Mutating a nanobody against a fibronectin type-III domain

A phenylalanine on a β-strand, with acidic residues nearby on either side, marks the site studied here. The target is a fibronectin type-III domain-containing protein from Amniota, and the binder is a nanobody (VHH). All structures and binding effects described here are computed, not measured.

Target sequence: MSGANSKSLAFTGVLLSCLETILSANTAPDIPVIDQAYSKLSNSITVEWRAVPGATNYMLTAQDGDSFVETIVKSSPGTVTGLKPATLYRITVRSINSGGKSQPSPFRKVKTGGLSKSYVKFCMLL

Starting nanobody: QVKLQQSGGGLVQPGGSLRLSCAASESISLPHYNGWYRQAPGNQRELVATITAGGRTNYADSVKGRFTISRDNAKNTVYLQMNNLEPGDTAVYYCNLVPILTPNQKRGYWGQGTQVTVSS

Folding the sequences together gives this model.
């Protein structure tokens, strides 16, 4: 009786471990929460969030009405570049692992800075 | 600035067909993909169909066999042919155009949306 119980228990344990591993591998990580988002330059926004356990990458999305830029980074902080100056963006972050992407974080509104006077003057001289 | 102009929506009975169009204001020389998304009231926007730069297509399970995405590069237009429409297909449909800038960065543009209503 103990031998049959031991074999049955060992077999059950292996099946449960495999199921847990399969379920873990097929699930996206948790949704990030943005701690801070700000613009240092006229064409970029920097975003800070707490690391999400199990995430391998993050996707930052900066949306301006009908356009957006998506940038994949490995960790916080992350920066989205190629943005328009003096423009209000909605910023979200998604966590990524082999199981997929999370839903987007609650968004933050960030306005990019204006163009530098020096840059505008240089372009006009050309 | 790329603009996407959508057309082709409307009201249709169950079992009917519609073709949605999404025209870009200029050609895009970068590799890019297009997608169709839909959003019913109170729901998140969900993916319906995509077409890659190479022409590979992908569909949500709920529309496979009924919907077809296609692209006409000469007209800078992407289409969604919707057949055998069901009330559950009722939503605002959005197209997008997503140029790939680098392996880690994409830029995207959304159309204005078009209403599709399926009711008897």
């Amino acid at each position: 009786m103990s031998g049959a119980n031991s074999k049955s228990l060992a077999f059950t344990g292996v099946l449960l471990s495999c199921l847990e591993t399969i379920l873990s591998a097929n699930t996206a990580p948790d949704i990030p929460v943005i701690d801070q988002a700000y613009s240092k330059l006229s064409n970029s926004i920097t975003v800070e969030w707490r690391a999400v356990p199990g995430a391998t990458n993050y996707m930052l999305t900066a949306q301006d009405g009908d356009s957006f830029v998506e940038t994949i980074v490995k960790s916080s902080p992350g920066t989205v570049t190629g943005l328009k100056p003096a423009t209000l963006y909605r910023i979200t972050v998604r966590s990524i692992n082999s199981g997929g992407k999370s839903q987007p974080s609650p968004f933050r509104k960030v306005k990019t800075g204006g163009l530098s006077k020096s840059y505008v003057k240089f372009c006009m001289l050309l | 600035q790329v603009k996407l102009q959508q057309s082709g929506g409307g009201l249709v009975q169950p079992g009917g067909s519609l073709r949605l169009s999404c025209a870009a204001s200029e050609s895009i020389s970068l590799p890019h993909y297009n997608g169709w998304y839909r959003q019913a009231p109170g729901n998140q926007r969900e993916l319906v169909a995509t077409i890659t730069a190479g022409g590979r297509t992908n569909y949500a399970d709920s529309v496979k066999g009924r919907f077809t995405i296609s692209r006409d590069n000469a007209k800078n237009t992407v289409y969604l042919q919707m057949n055998n429409l069901e009330p559950g297909d009722t939503a605002v449909y959005y197209c997008n155009l997503v140029p790939i800038l680098t392996p880690n960065q994409k830029r995207g543009y959304w159309g204005q949306g078009t209403q599709v209503t399926v009711s008897s």

Residues are numbered sequentially along each chain, not by an antibody scheme. In the starting model, the nanobody's CDR3 loop and the framework just after it run alongside the target strand, as in a β-sheet. Binder residues Asn104, Lys106, Gly108 and Trp110 form backbone-to-backbone hydrogen bonds with target Ile72, Glu70, Phe68 and Asp66, respectively. Binder Val98 and Trp110 lie against target Phe68, while binder Gln105 and Arg107 lie against target Val69.

Each trial mutates the reference, meaning the best design so far, and is compared with it.

Q: Trial 1 makes V98I+K106R in CDR3 of the starting design. What happens?

A: Predicted binding is stronger, and this design becomes the reference. Ile98 rests on target Phe68 as valine did, offering the ring a slightly larger nonpolar side chain. Arg106 keeps the backbone bond to target Glu70 and adds packing and a salt bridge with it, though it also comes near the like charge of target Lys101. Binder Trp110 loses its packing against target Asp66. This trial cannot show which mutation brings the gain.

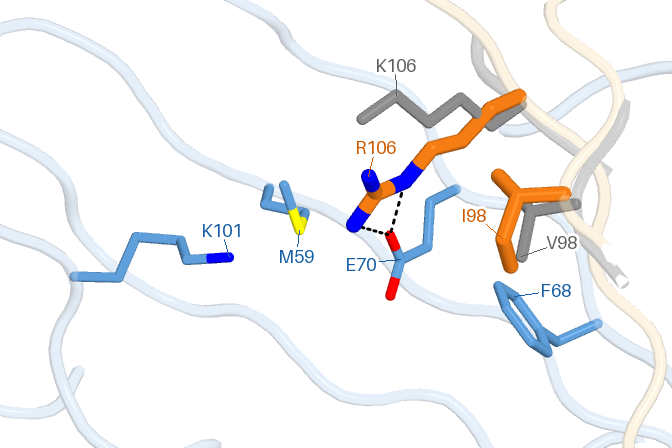
V98I+K106R with target Met59, Phe68, Glu70 and Lys101, showing old side chains in gray, new ones in orange and target residues in blue. Only one of the repeated predictions is pictured each time, with dashes for its possible hydrogen bonds; only those that persist from model to model count as bonds in the text.

Q: What does T102S, in the middle of CDR3, do in trial 2?

A: Computed binding is about the same, so the reference stays. Neither threonine nor serine makes a lasting contact with the target, which probably explains why losing a methyl group matters little.

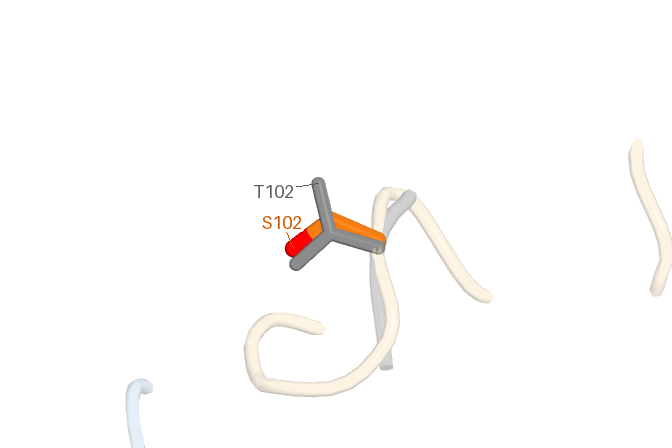
T102S, with no target residue close enough to be drawn.

Q: Trial 3 combines I98L+G108Y, both in CDR3. How does the interface respond?

A: The modelled interface deteriorates sharply. In the reference, Ile98 touches target Phe68 and Gly108 bonds to its backbone. With a differently branched side chain at 98 and an aromatic ring at 108, the nanobody cannot be placed reliably on the target. Crowding near Phe68 is plausible, but there are no trustworthy new contacts to confirm it.

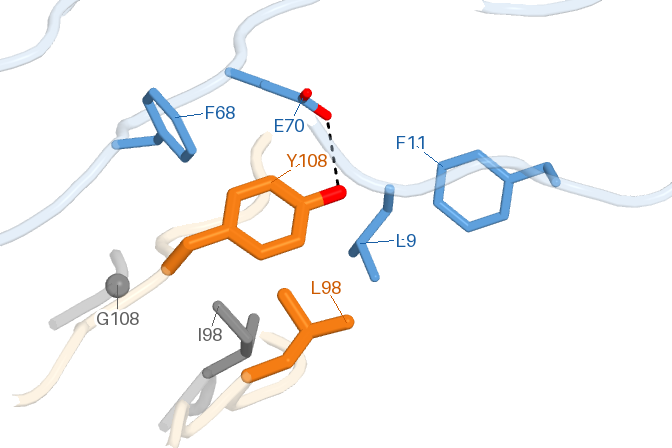
I98L+G108Y with target Leu9, Phe11, Phe68 and Glu70.

Q: How does R107E+G108Y fare in trial 4?

A: Predicted binding is far weaker. The reference's Arg107 lies against target Val69 and hydrogen-bonds to the backbone of target Gly82, whereas the variant has no dependable binding position. Glutamate reverses the charge at 107. Sharing G108Y with the previous trial makes the tyrosine a suspect, although neither trial isolates it.

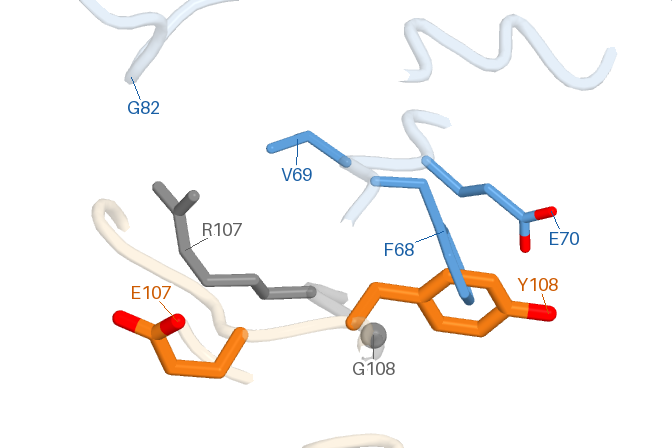
R107E+G108Y laid onto the earlier design's pose, with target Phe68, Val69, Glu70 and Gly82.

Q: Trial 5 makes P99I near the start of CDR3. What is the effect?

A: Computed binding goes up, and the reference now carries V98I+P99I+K106R. The contacts do not explain the gain. Neither proline nor isoleucine steadily touches the target, binder Gln105 loses a hydrogen bond to target Thr71, and binder Arg106 loses its packing and salt bridge with target Glu70. Proline restricts the backbone, so removing it may let the loop settle more favorably.

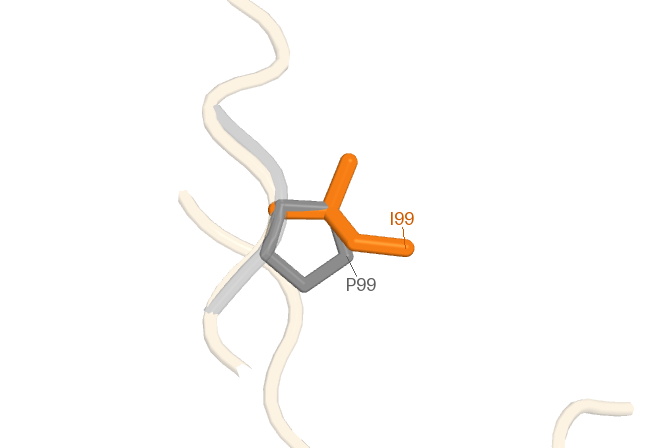
P99I, with no target residue near enough to show.

Q: What follows from I98W+N104R in trial 6?

A: The modelled interface deteriorates greatly, and neither mutation is kept. Trp98 still touches target Phe68 and now reaches Glu70 too. Arg104 keeps asparagine's backbone bond and packing with target Ile72, while binder Arg106 regains its salt bridge to Glu70 and approaches target Lys101. These contacts give no clear cause. Tryptophan may be too bulky beside the paired strands, but its effect cannot be separated from the arginine's.

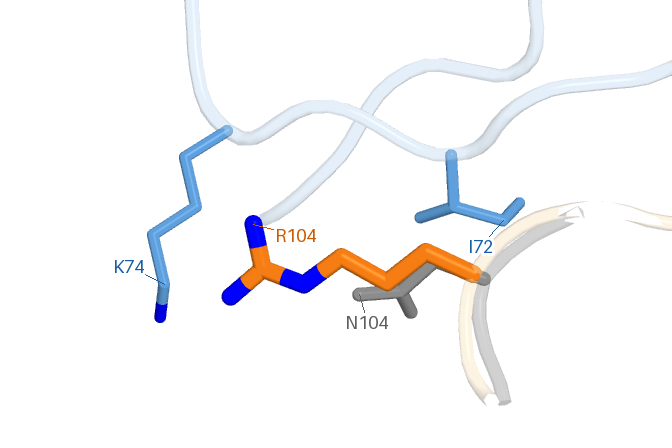
N104R with target Ile72 and Lys74.

Q: Trial 7 introduces L101R+R107L in CDR3. Where does that leave the design?

A: Predicted binding is essentially unchanged, and the reference stands. Binder Leu101 has no lasting target contact, and its arginine replacement only grazes target Thr81 and Gly82. Leu107 stays against target Val69 but cannot make arginine's hydrogen bond to Gly82. Nonpolar contact may therefore be the main job of position 107, unless the two mutations offset each other.

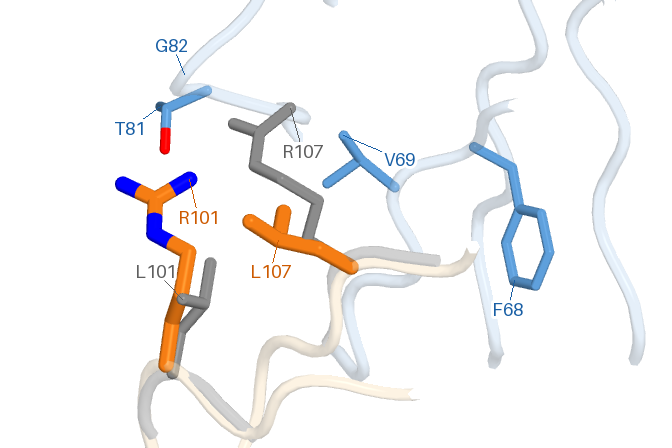
L101R+R107L with target Phe68, Val69, Thr81 and Gly82.

Q: What does G108S do on its own in trial 8?

A: Computed binding goes down steeply. Ser108 retains the backbone bond to target Phe68, but the nanobody shifts and its Ile98 loses contact with that residue. The likely reason is that the original fit depends on glycine, which has no side chain to accommodate and allows unusual backbone angles.

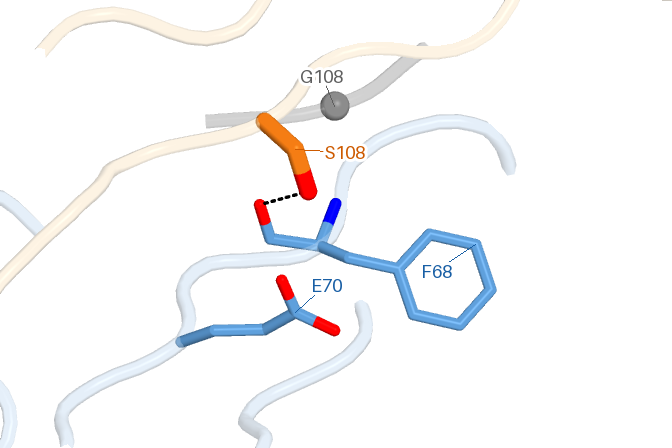
G108S with target Phe68 and Glu70.

Q: Trial 9 tries G108R at the same position. What is the result?

A: Predicted binding is much weaker. Arg108 keeps the backbone bond and gains packing and a salt bridge with target Glu70, while binder Gln105 regains its hydrogen bond to target Thr71. Yet binder Ile98 again parts from Phe68. The added contacts apparently cannot make up for disturbing the fit around the ring.

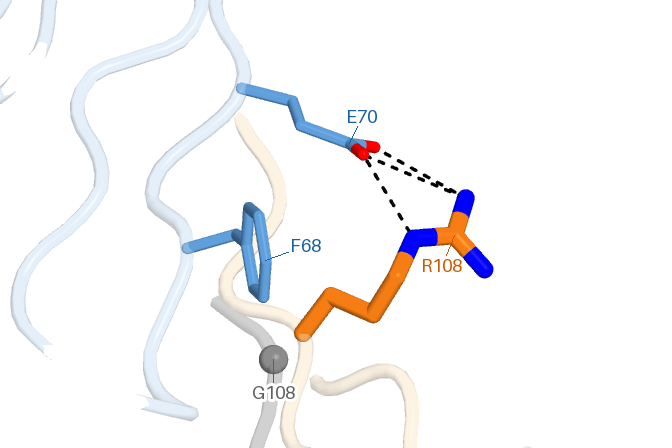
G108R with target Phe68 and Glu70.

Q: In trial 10, R106K restores the starting residue. What happens?

A: The modelled interface holds about level, so Arg106 stays. Both residues make only the backbone bond to target Glu70. This hints that V98I supplied the gain in trial 1, but the inference is uncertain, since the reference now contains Ile99 and already lacks the Arg106 salt bridge.

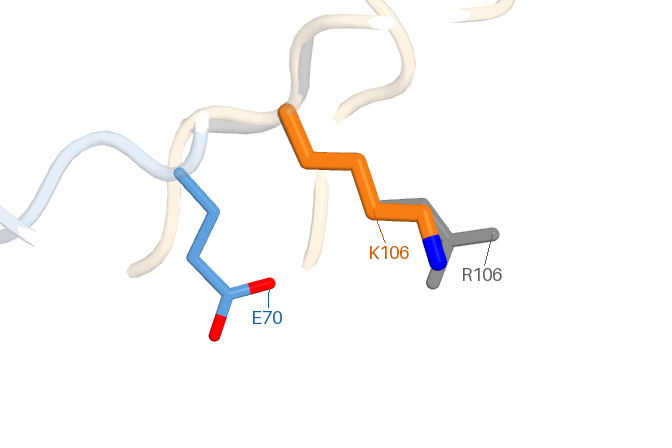
R106K with target Glu70.

Q: How does I98L+G108W compare with the reference in trial 11?

A: Computed binding goes down by a large margin. Trp108 keeps the backbone bond to target Phe68, presses against Phe68 and Glu70, and hydrogen-bonds to Glu70. The nanobody moves, bringing its Gln1 against target Lys84, and Leu98 lacks the steady contact that isoleucine made. This resembles the single mutations at 108, though leucine may contribute too.

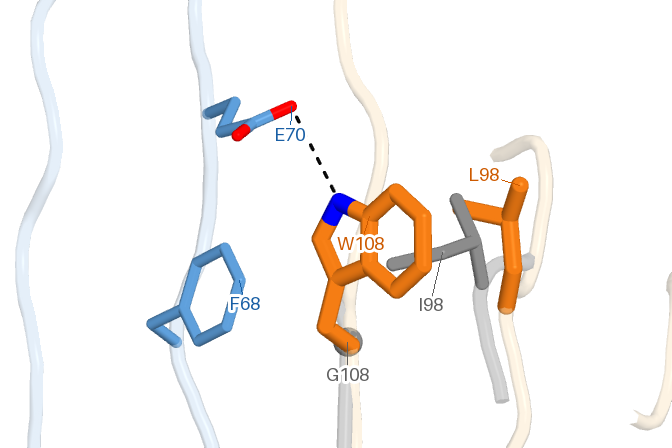
I98L+G108W with target Phe68 and Glu70.

Q: Trial 12 places an aromatic ring in CDR3 with N104Y. What comes of it?

A: Predicted binding is about as before, and the mutation is not carried forward. Like asparagine, Tyr104 bonds through its backbone to target Ile72 and rests against it, so side-chain identity seems secondary here. Binder Arg106 recovers its packing and salt bridge with target Glu70 while nearing target Lys101, with no net benefit.

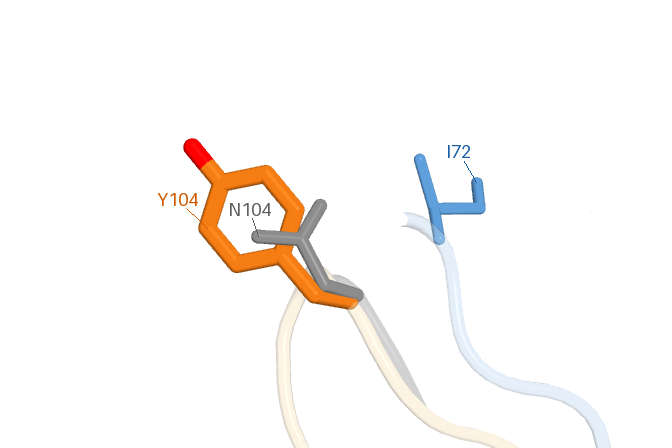
N104Y with target Ile72.

Q: What is the effect of N104D+G108L in trial 13?

A: The modelled interface deteriorates severely. Asn104 and Gly108 bond to target Ile72 and Phe68 in the reference, but the variant's placement is too uncertain for its contacts to be read. Losing glycine is the likelier cause given trials 8 and 9, although the new negative charge at 104 may also count.

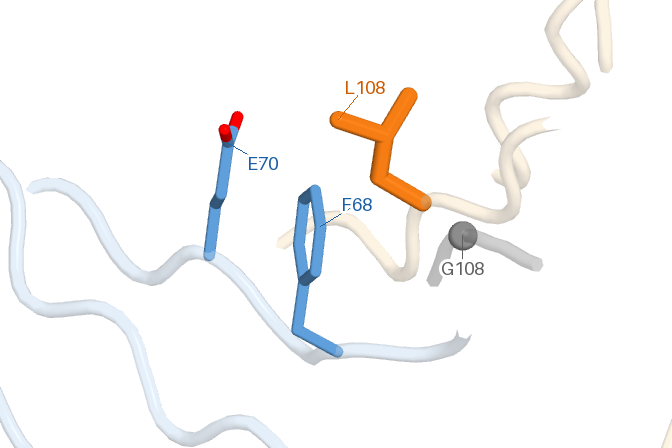
G108L with target Phe68 and Glu70.

Q: Trial 14 makes R107G. How does the design respond?

A: Predicted binding is weaker, so Arg107 stays. Gly107 only brushes target Phe68 and Val69, giving up arginine's packing against Val69 and its bond to Gly82. A new contact between binder Gln44 and target Gln103 does not appear to compensate. Together with leucine in trial 7, this suggests that position 107 needs enough side chain to cover Val69.

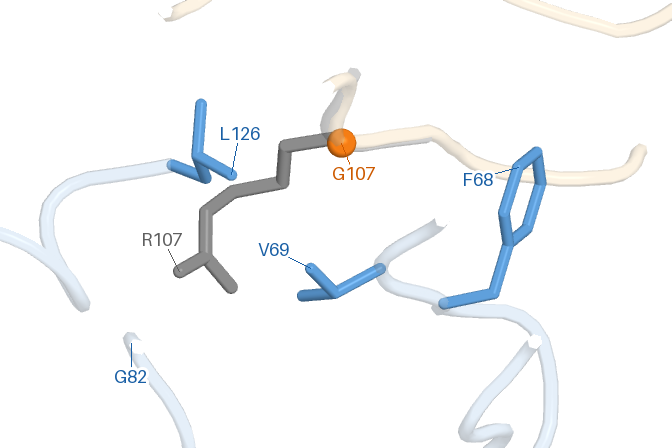
R107G with target Phe68, Val69, Gly82 and Leu126.

Q: Trial 15 alters CDR2 with A53S+N58T. What does that do?

A: Computed binding stays roughly level, and the reference is retained. Neither position has a steady target contact before or after mutation, consistent with CDR2 lying outside this interface.

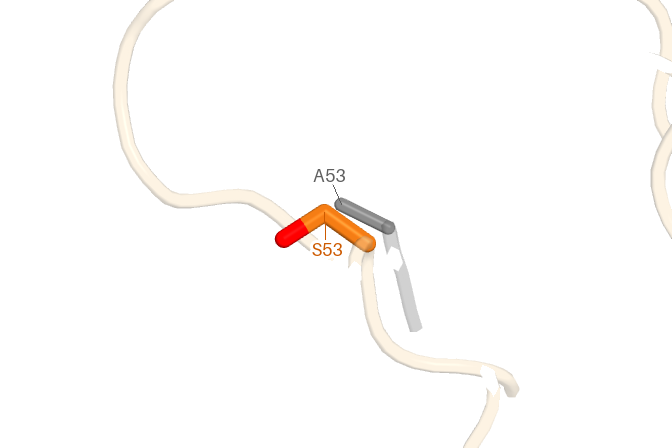
A53S, with no target residue close enough to appear.

The best design overall comes from trial 5 and carries V98I+P99I+K106R. Its predicted binding is far stronger than the starting nanobody's, and its interface is modelled with confidence.

Final nanobody: QVKLQQSGGGLVQPGGSLRLSCAASESISLPHYNGWYRQAPGNQRELVATITAGGRTNYADSVKGRFTISRDNAKNTVYLQMNNLEPGDTAVYYCNLIIILTPNQRRGYWGQGTQVTVSS

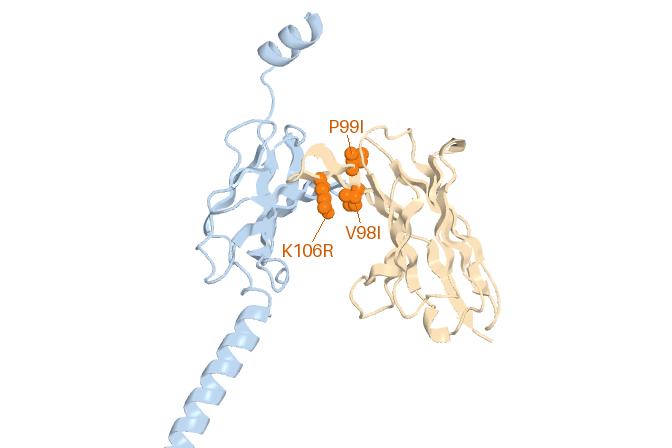
The whole final complex, with the target in pale blue, the binder in pale orange and the side chains that differ from the start as orange spheres.

For this target, the predictions favor a binder that pairs its backbone with the strand around Phe68, through binder positions 104, 106, 108 and 110. Nonpolar side chains, Ile98 and Trp110, cover the phenylalanine. Binder Gln105 contacts target Val69 and hydrogen-bonds to Thr81, and binder Tyr109 rests on target Ser67, though positions 105, 109 and 110 are never varied.

Within the binder, the predictions favor glycine at 108, isoleucine at 98, isoleucine over proline at 99, and a side chain at 107 that reaches target Val69, such as arginine or probably leucine. Position 104 accepts asparagine or tyrosine, and 106 accepts lysine or arginine. The predictions argue against adding even a small side chain at 108, removing the one at 107 and, less certainly, putting tryptophan at 98. They also discourage gaining a salt bridge to target Glu70 at the expense of the fit around Phe68.